Client: The target is a bacterial HepT-like domain-containing protein, with this sequence: MIADELKEEVYIEIELIEGILREITSLRNDIADREPTTREKTAAAAFLAQFYGGIENILKRISKFYSIPLPAGDTWHMDLFKRFCAPSHTPLPELFDELL

The starting minibinder is: SLKRLARKILEPMKFARDVLPPSQRPYPLEFLEAAIEIIKAKAEEGDEEAEEILEELEELEEEFRRDQ

A model of the two together, with the target as the first chain:
């Protein structure tokens, strides 16, 4: 079972990610079928970076809570994400089902 | 659901492809690889929505690798 504190922390991160996704959708609609301005490209890059950072923050919180050591290498956060999404690792699939 | 998670990963990457030149896209290929792994089992079970998601993710990965 996932502790209520971990669920609350992950939920906050997911709400932030949802807000970023809404900003991306709004920006996409503003651009539509024209070339984006330099400011719009900068905003797009920032929103995308915030999105990836949000996913990373969720992985760090889960790793810390379960005392799971970070995998070695430059791709540790993605290696951790893949392992938590695999059927052999609970509670991450349950957490995603409950929160997403 | 895993399909919903895979779409949450897919849509920002499609946006990056549509809006930014390859040199300015700030996402690592690892997110594409993770999303593909998440959805692959459901696509192999014949889930049509999962098959569509997988095709889109694989196209993005191929396109992004080509631009490397």
């Amino acid at each position: 079972m996932i502790a209520d504190e971990l669920k609350e922390e992950v939920y906050i991160e997911i709400e932030l990610i949802e807000g970023i996704l809404r900003e991306i959708t709004s920006l996409r609609n503003d651009i539509a079928d024209r070339e984006p301005t330099t400011r719009e490209k900068t905003a797009a890059a920032a929103f995308l970076a915030q999105f990836y950072g949000g996913i990373e923050n969720i992985l760090k919180r889960i790793s810390k809570f379960y005392s799971i050591p970070l995998p070695a290498g430059d791709t540790w956060h993605m290696d951790l994400f893949k392992r938590f999404c695999a059927p052999s690792h609970t509670p991450l699939p349950e957490l995603f089902d409950e929160l997403l | 659901s895993l399909k919903r998670l895979a779409r949450k990963i897919l849509e920002p990457m499609k946006f990056a492809r549509d809006v930014l030149p390859p040199s300015q896209r700030p996402y690592p290929l690892e997110f594409l690889e993770a999303a593909i792994e998440i959805i692959k089992a459901k696509a192999e079970e014949g889930d049509e929505e999962a098959e569509e998601i997988l095709e889109e993710l694989e196209e993005l990965e191929e396109e992004f690798r080509r631009d490397q």

Consultant: The structures are computed, and every verdict on binding is a prediction from a modeled interface, not a measurement.

Client: What does I to K at position 9, in the binder's first helix, do?

Consultant: It underperforms badly in silico. I9 rests against the target's F81, while the mutant has no reliable pose. Burying a charge beside that ring is probably costly.

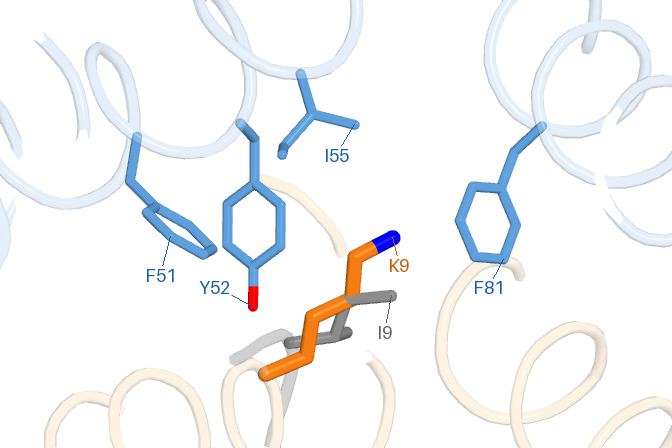
I to K at position 9 near target F51, Y52, I55 and F81, with the old side chain gray, the new one orange and target residues blue. Throughout, dashed lines are the polar contacts of just the one model drawn; some don't hold up in repeat predictions, and the text doesn't count them.

Client: And L to V at position 2?

Consultant: It ties with the running best in silico. Neither side chain holds a steady target contact, which may be why size matters little here. The starting design stays.

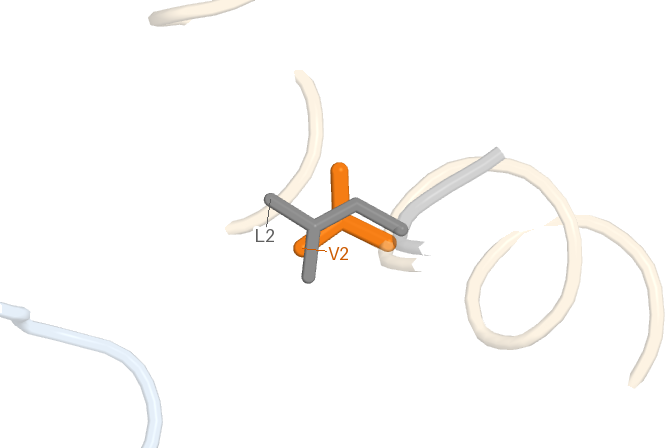
L to V at position 2, with no target residue close enough to draw.

Client: What about K to A at position 8?

Consultant: This mutant underperforms in silico. K8 forms a salt bridge with target E18 and lies against L100, whereas alanine only grazes the target's L21 and F51. The site seems to need a longer side chain.

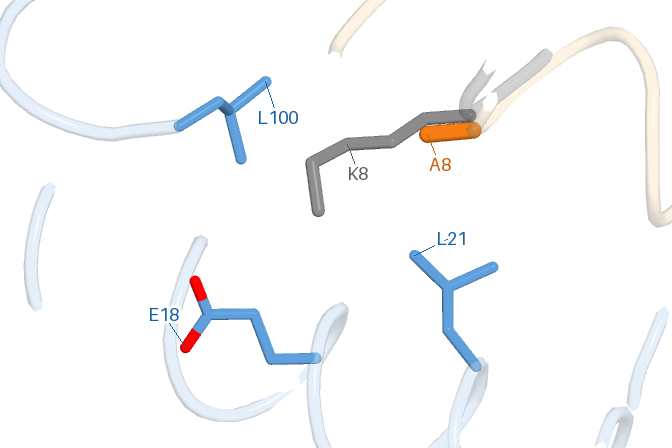
K to A at position 8, with target E18, L21 and L100.

Client: How does E to L at position 37, in the second helix, fare?

Consultant: In silico it makes no real difference and is not kept. Leucine retains the contact with target K82 and adds C85, but the binder's I9 loses target F81, among other shifts. Gains and losses may cancel.

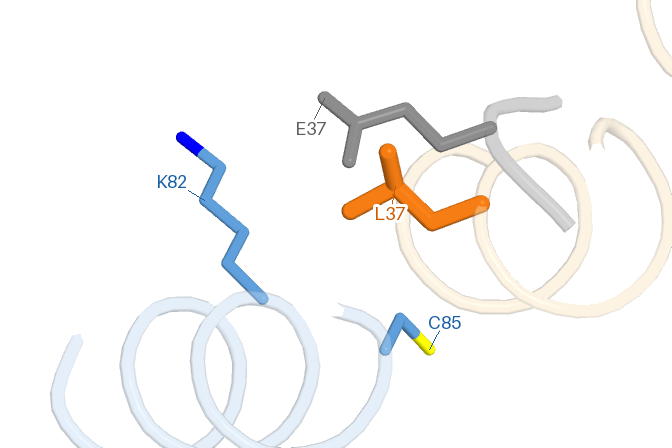
E to L at position 37, with target K82 and C85.

Client: And K to W at position 14?

Consultant: It underperforms the running best in silico. K14 only brushes target R28, and tryptophan finds no steady partner. Binder I9 and F31 lose contact with target F81 and M78, respectively, so the effect may be indirect.

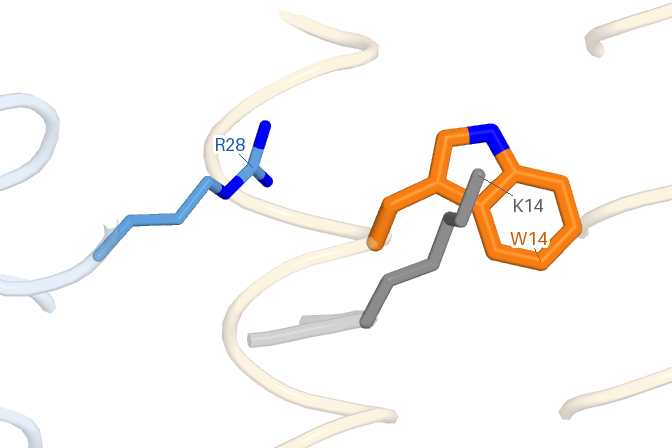
K to W at position 14, with target R28.

Client: What happens with K to Y at position 8?

Consultant: The mutant outperforms in silico and becomes the running best. Tyrosine trades the salt bridge to target E18 for a hydrogen bond, keeps L100, and adds I17, L21, F51 and F96. Its ring apparently fills a hydrophobic pocket that lysine and alanine leave largely empty, while its hydroxyl suits the polar edge.

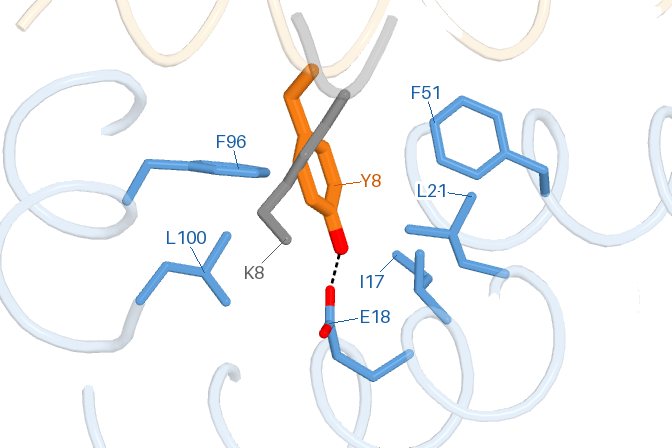
K to Y at position 8, with target I17, E18, L21, F51, F96 and L100.

Client: What about L to V at position 2 together with Y to R at position 27, in the loop between the helices?

Consultant: The pair outperforms in silico, and both carry forward. Arginine lies against target Y52, as tyrosine did, and adds a salt bridge to E56. Position 2, which now reaches the target, keeps P93 but loses C85. Valine alone was neutral earlier, which points toward arginine, though that substitution is not tested separately.

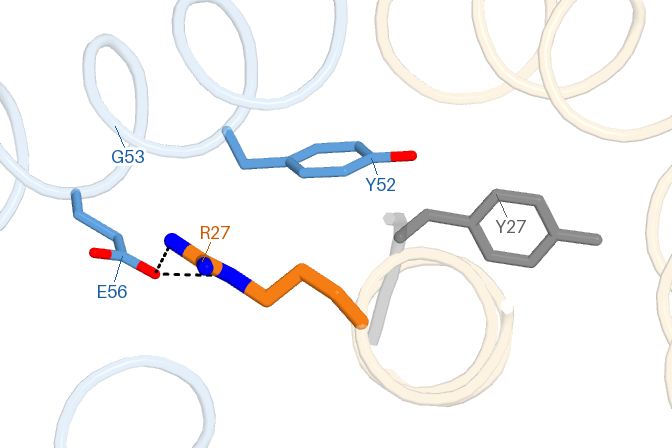
Y to R at position 27, with target Y52, G53 and E56.

Client: And K to E at position 14?

Consultant: In silico it underperforms by a wide margin, with no dependable pose. Lysine only skims target R28, and an acid might be expected to suit that neighbor, so the contacts offer no explanation.

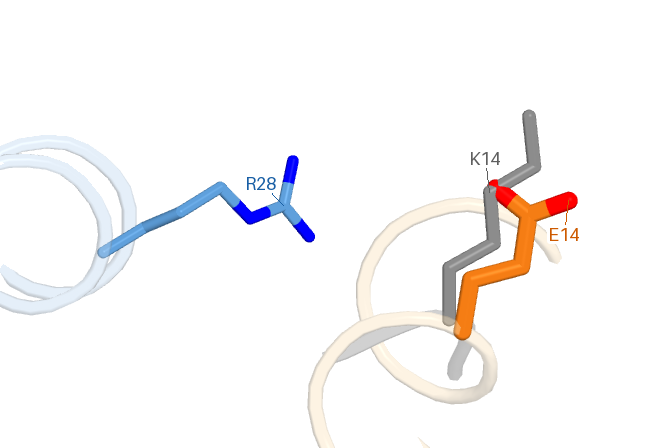
K to E at position 14, with target R28.

Client: How about I to F at position 38, in the second helix?

Consultant: That substitution underperforms severely in silico. Isoleucine sits against target F81 and C85; phenylalanine keeps C85 but swaps F81 for F84. Binder L5 and I9 also lose hydrophobic contacts, suggesting that the bulkier ring disturbs the first helix's fit.

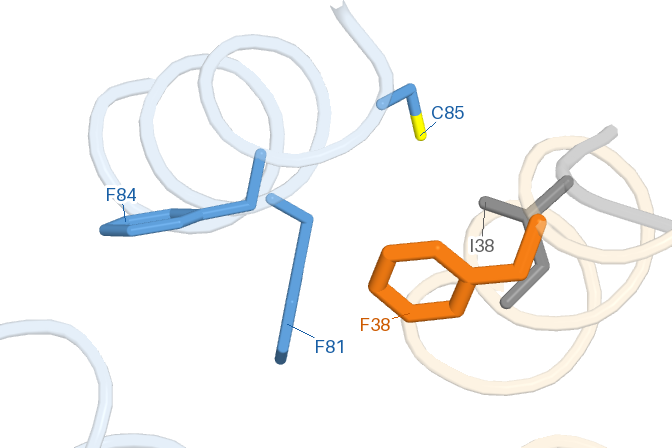
I to F at position 38, with target F81, F84 and C85.

Client: What does A to M at position 16, in the first helix, do?

Consultant: It outperforms in silico and is the new running best. Both residues touch target L48. The longer, flexible methionine may cover that leucine more fully, but it gains no new partner, so the reason is uncertain.

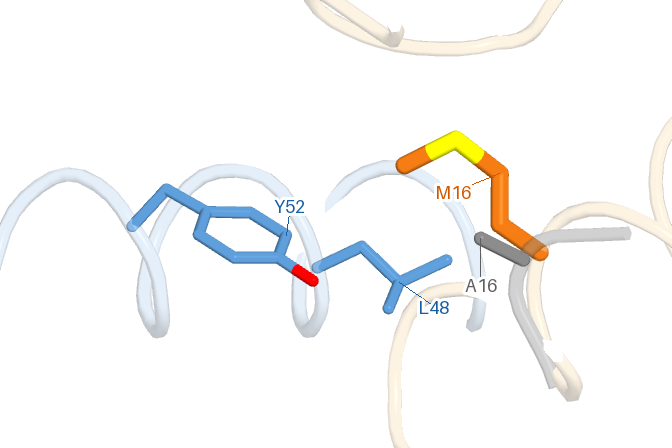
A to M at position 16, with target L48 and Y52.

Client: And K to E at position 14 with A to G at position 34, in the second helix?

Consultant: Together they underperform heavily in silico. Glutamate just reaches target R28, where lysine now has no steady contact. Glycine gives up most of alanine's packing against target M78 and F81. This mutant cannot separate the two effects, although E14 has already fared poorly alone.

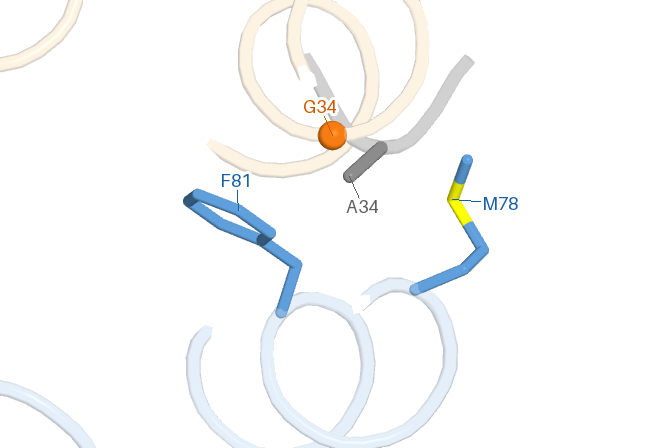
A to G at position 34, with target M78 and F81.

Client: What about D to E at position 18, in the first helix?

Consultant: The result is level in silico, so the running best stands. The binder's D18 has no steady contact in this design, and the longer glutamate only grazes target R28, probably too lightly to matter.

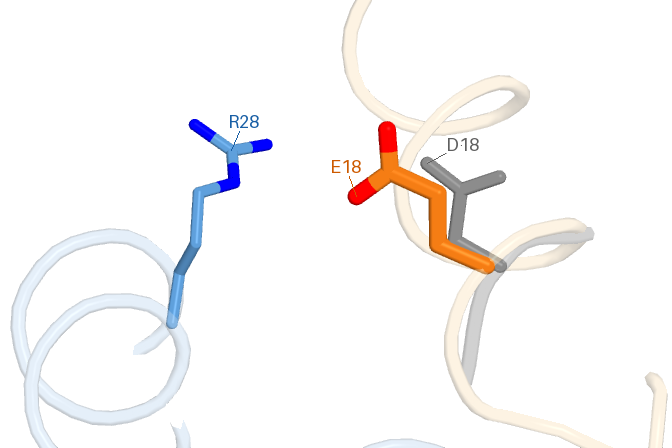
D to E at position 18, with target R28.

Client: And Q to F at position 24, in the loop, plus E to R at position 30, in the second helix?

Consultant: This combination underperforms in silico. Phenylalanine settles against target K41 and T42, which glutamine hardly reaches. Arginine removes an acid from beside target E56 and still touches H77, but loses glutamate's hydrogen bond to it. The salt bridge from binder R27 to target E56 also disappears. Those losses may outweigh the new packing, but neither substitution is isolated.

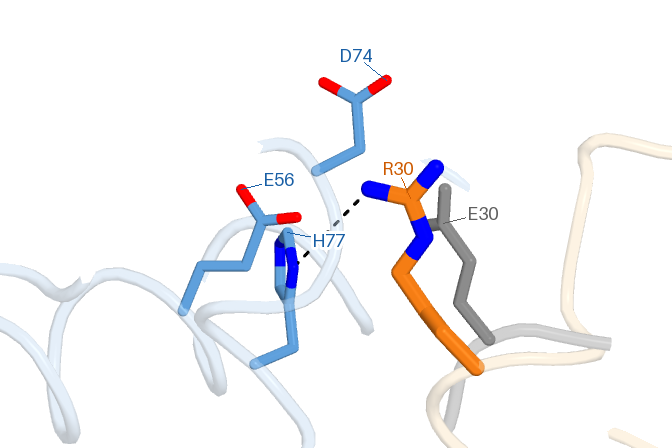
E to R at position 30, with target E56, D74 and H77.

Client: How does K to E at position 14 fare alone on the current running best?

Consultant: Again it underperforms sharply in silico. Glutamate makes only glancing contact with target R28, while binder I9 and P26 lose target I55 and A49, respectively. Lysine has no steady target partner, so its value may lie within the binder, perhaps in helix stability or charge balance.

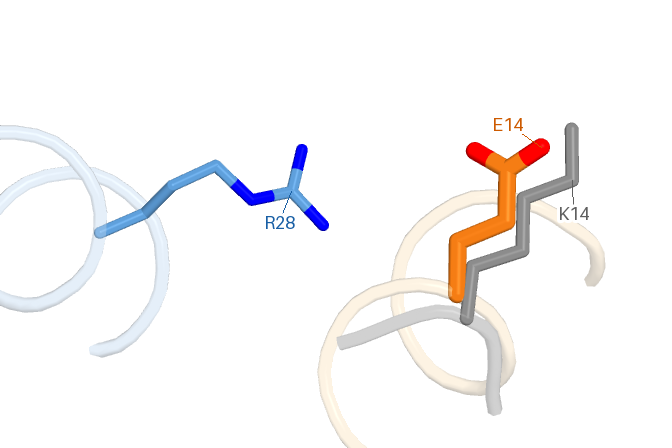
K to E at position 14, with target R28.

Client: What about P to A at position 28, in the loop?

Consultant: The mutant underperforms drastically in silico and has no trustworthy pose. The binder's P28 holds no steady target contact in the running best, but its rigid ring may shape the loop that presents R27.

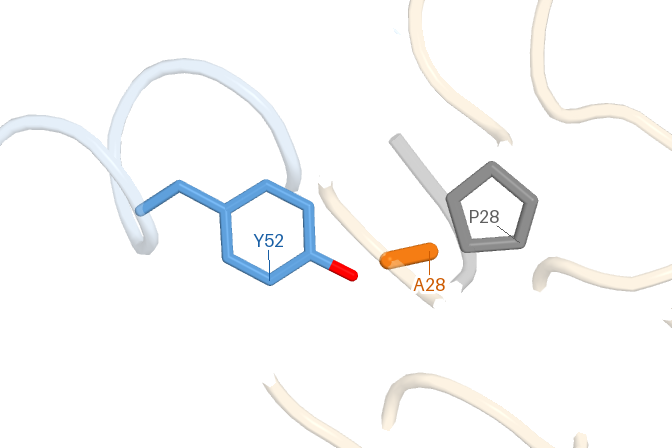
P to A at position 28, with target Y52.

Client: And K to D at position 14 with F to L at position 31, in the second helix?

Consultant: They underperform greatly in silico, leaving no convincing pose. Binder F31 nestles among target Y52, I55, E56, L59, H77 and F81, a site leucine may underfill. But position 14, despite lacking a steady contact, has already responded poorly to an acid, so either substitution could be responsible.

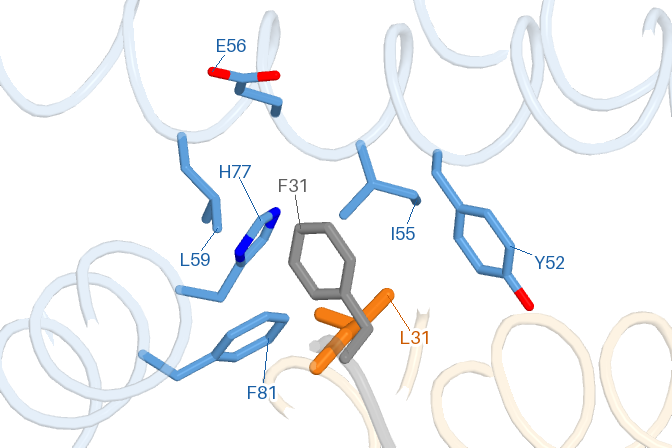
F to L at position 31, with target Y52, I55, E56, L59, H77 and F81.

Client: What happens with M to F at position 13, in the first helix, and R to Y at position 27?

Consultant: In silico, this pair underperforms by a long way. Phenylalanine touches target Y52, as methionine does. Tyrosine also leans on Y52, but gives up arginine's salt bridge to E56, and the binder's N-terminus loses target P93 and D97. That fits a preference for R27, though F13 may contribute.

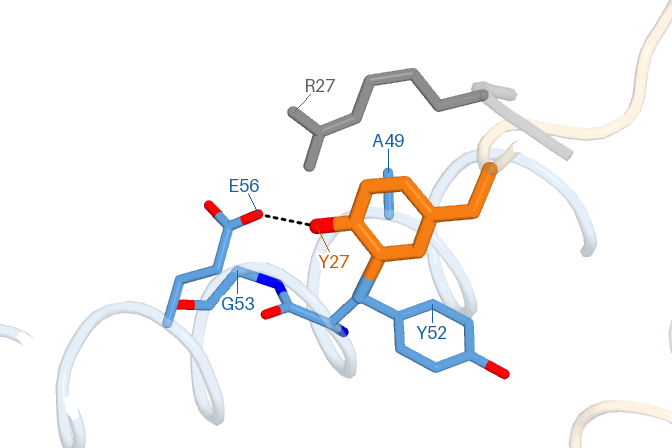
R to Y at position 27, with target A49, Y52, G53 and E56.

Client: And A to G at position 34 by itself?

Consultant: It outperforms in silico and is kept. Glycine barely reaches target M78 and F81, where alanine packs. Elsewhere, binder R4 gains a salt bridge to target D97, P21 meets target K41, and the P26 backbone hydrogen-bonds to target Y52, while a few packing contacts go. Removing the methyl group may let the binder settle differently. The earlier double mutant's loss therefore probably came from E14.

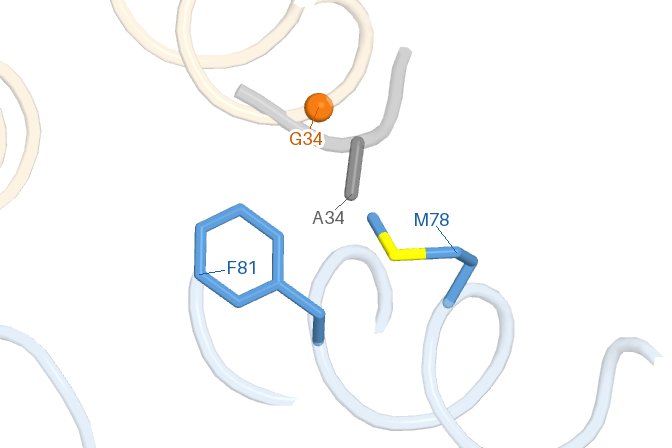
A to G at position 34, with target M78 and F81.

Client: Which design is best overall?

Consultant: That one, which far outperforms the start in silico and has a confidently predicted interface. It carries L to V at position 2, K to Y at position 8, A to M at position 16, Y to R at position 27 and A to G at position 34.

Its sequence is: SVKRLARYILEPMKFMRDVLPPSQRPRPLEFLEGAIEIIKAKAEEGDEEAEEILEELEELEEEFRRDQ

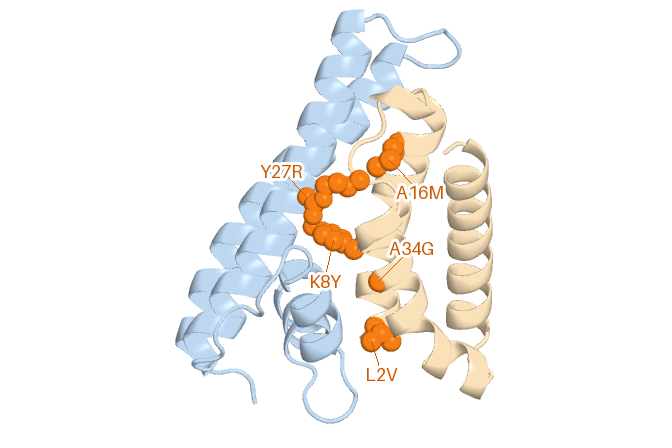
The final complex, with the target pale blue, the binder pale orange and side chains that differ from the start as orange spheres.

Client: So what does this target want from a binder?

Consultant: The predictions favor broad hydrophobic coverage with polar partners at its edges. Binder Y8 fills the pocket around target L21, F51 and F96 while hydrogen-bonding to E18. Binder L5, I9, F15, F31 and I38 supply nonpolar packing, with F31 set among target Y52, I55 and F81. The predictions also favor methionine at position 16 against target L48, glycine at 34 and, less certainly, arginine at 27 to pair with target E56.

They disfavor lysine at binder position 9, alanine at 8 and phenylalanine at 38. They also favor keeping K14 over glutamate or tryptophan, and P28 over alanine, even though neither holds a steady contact with the target.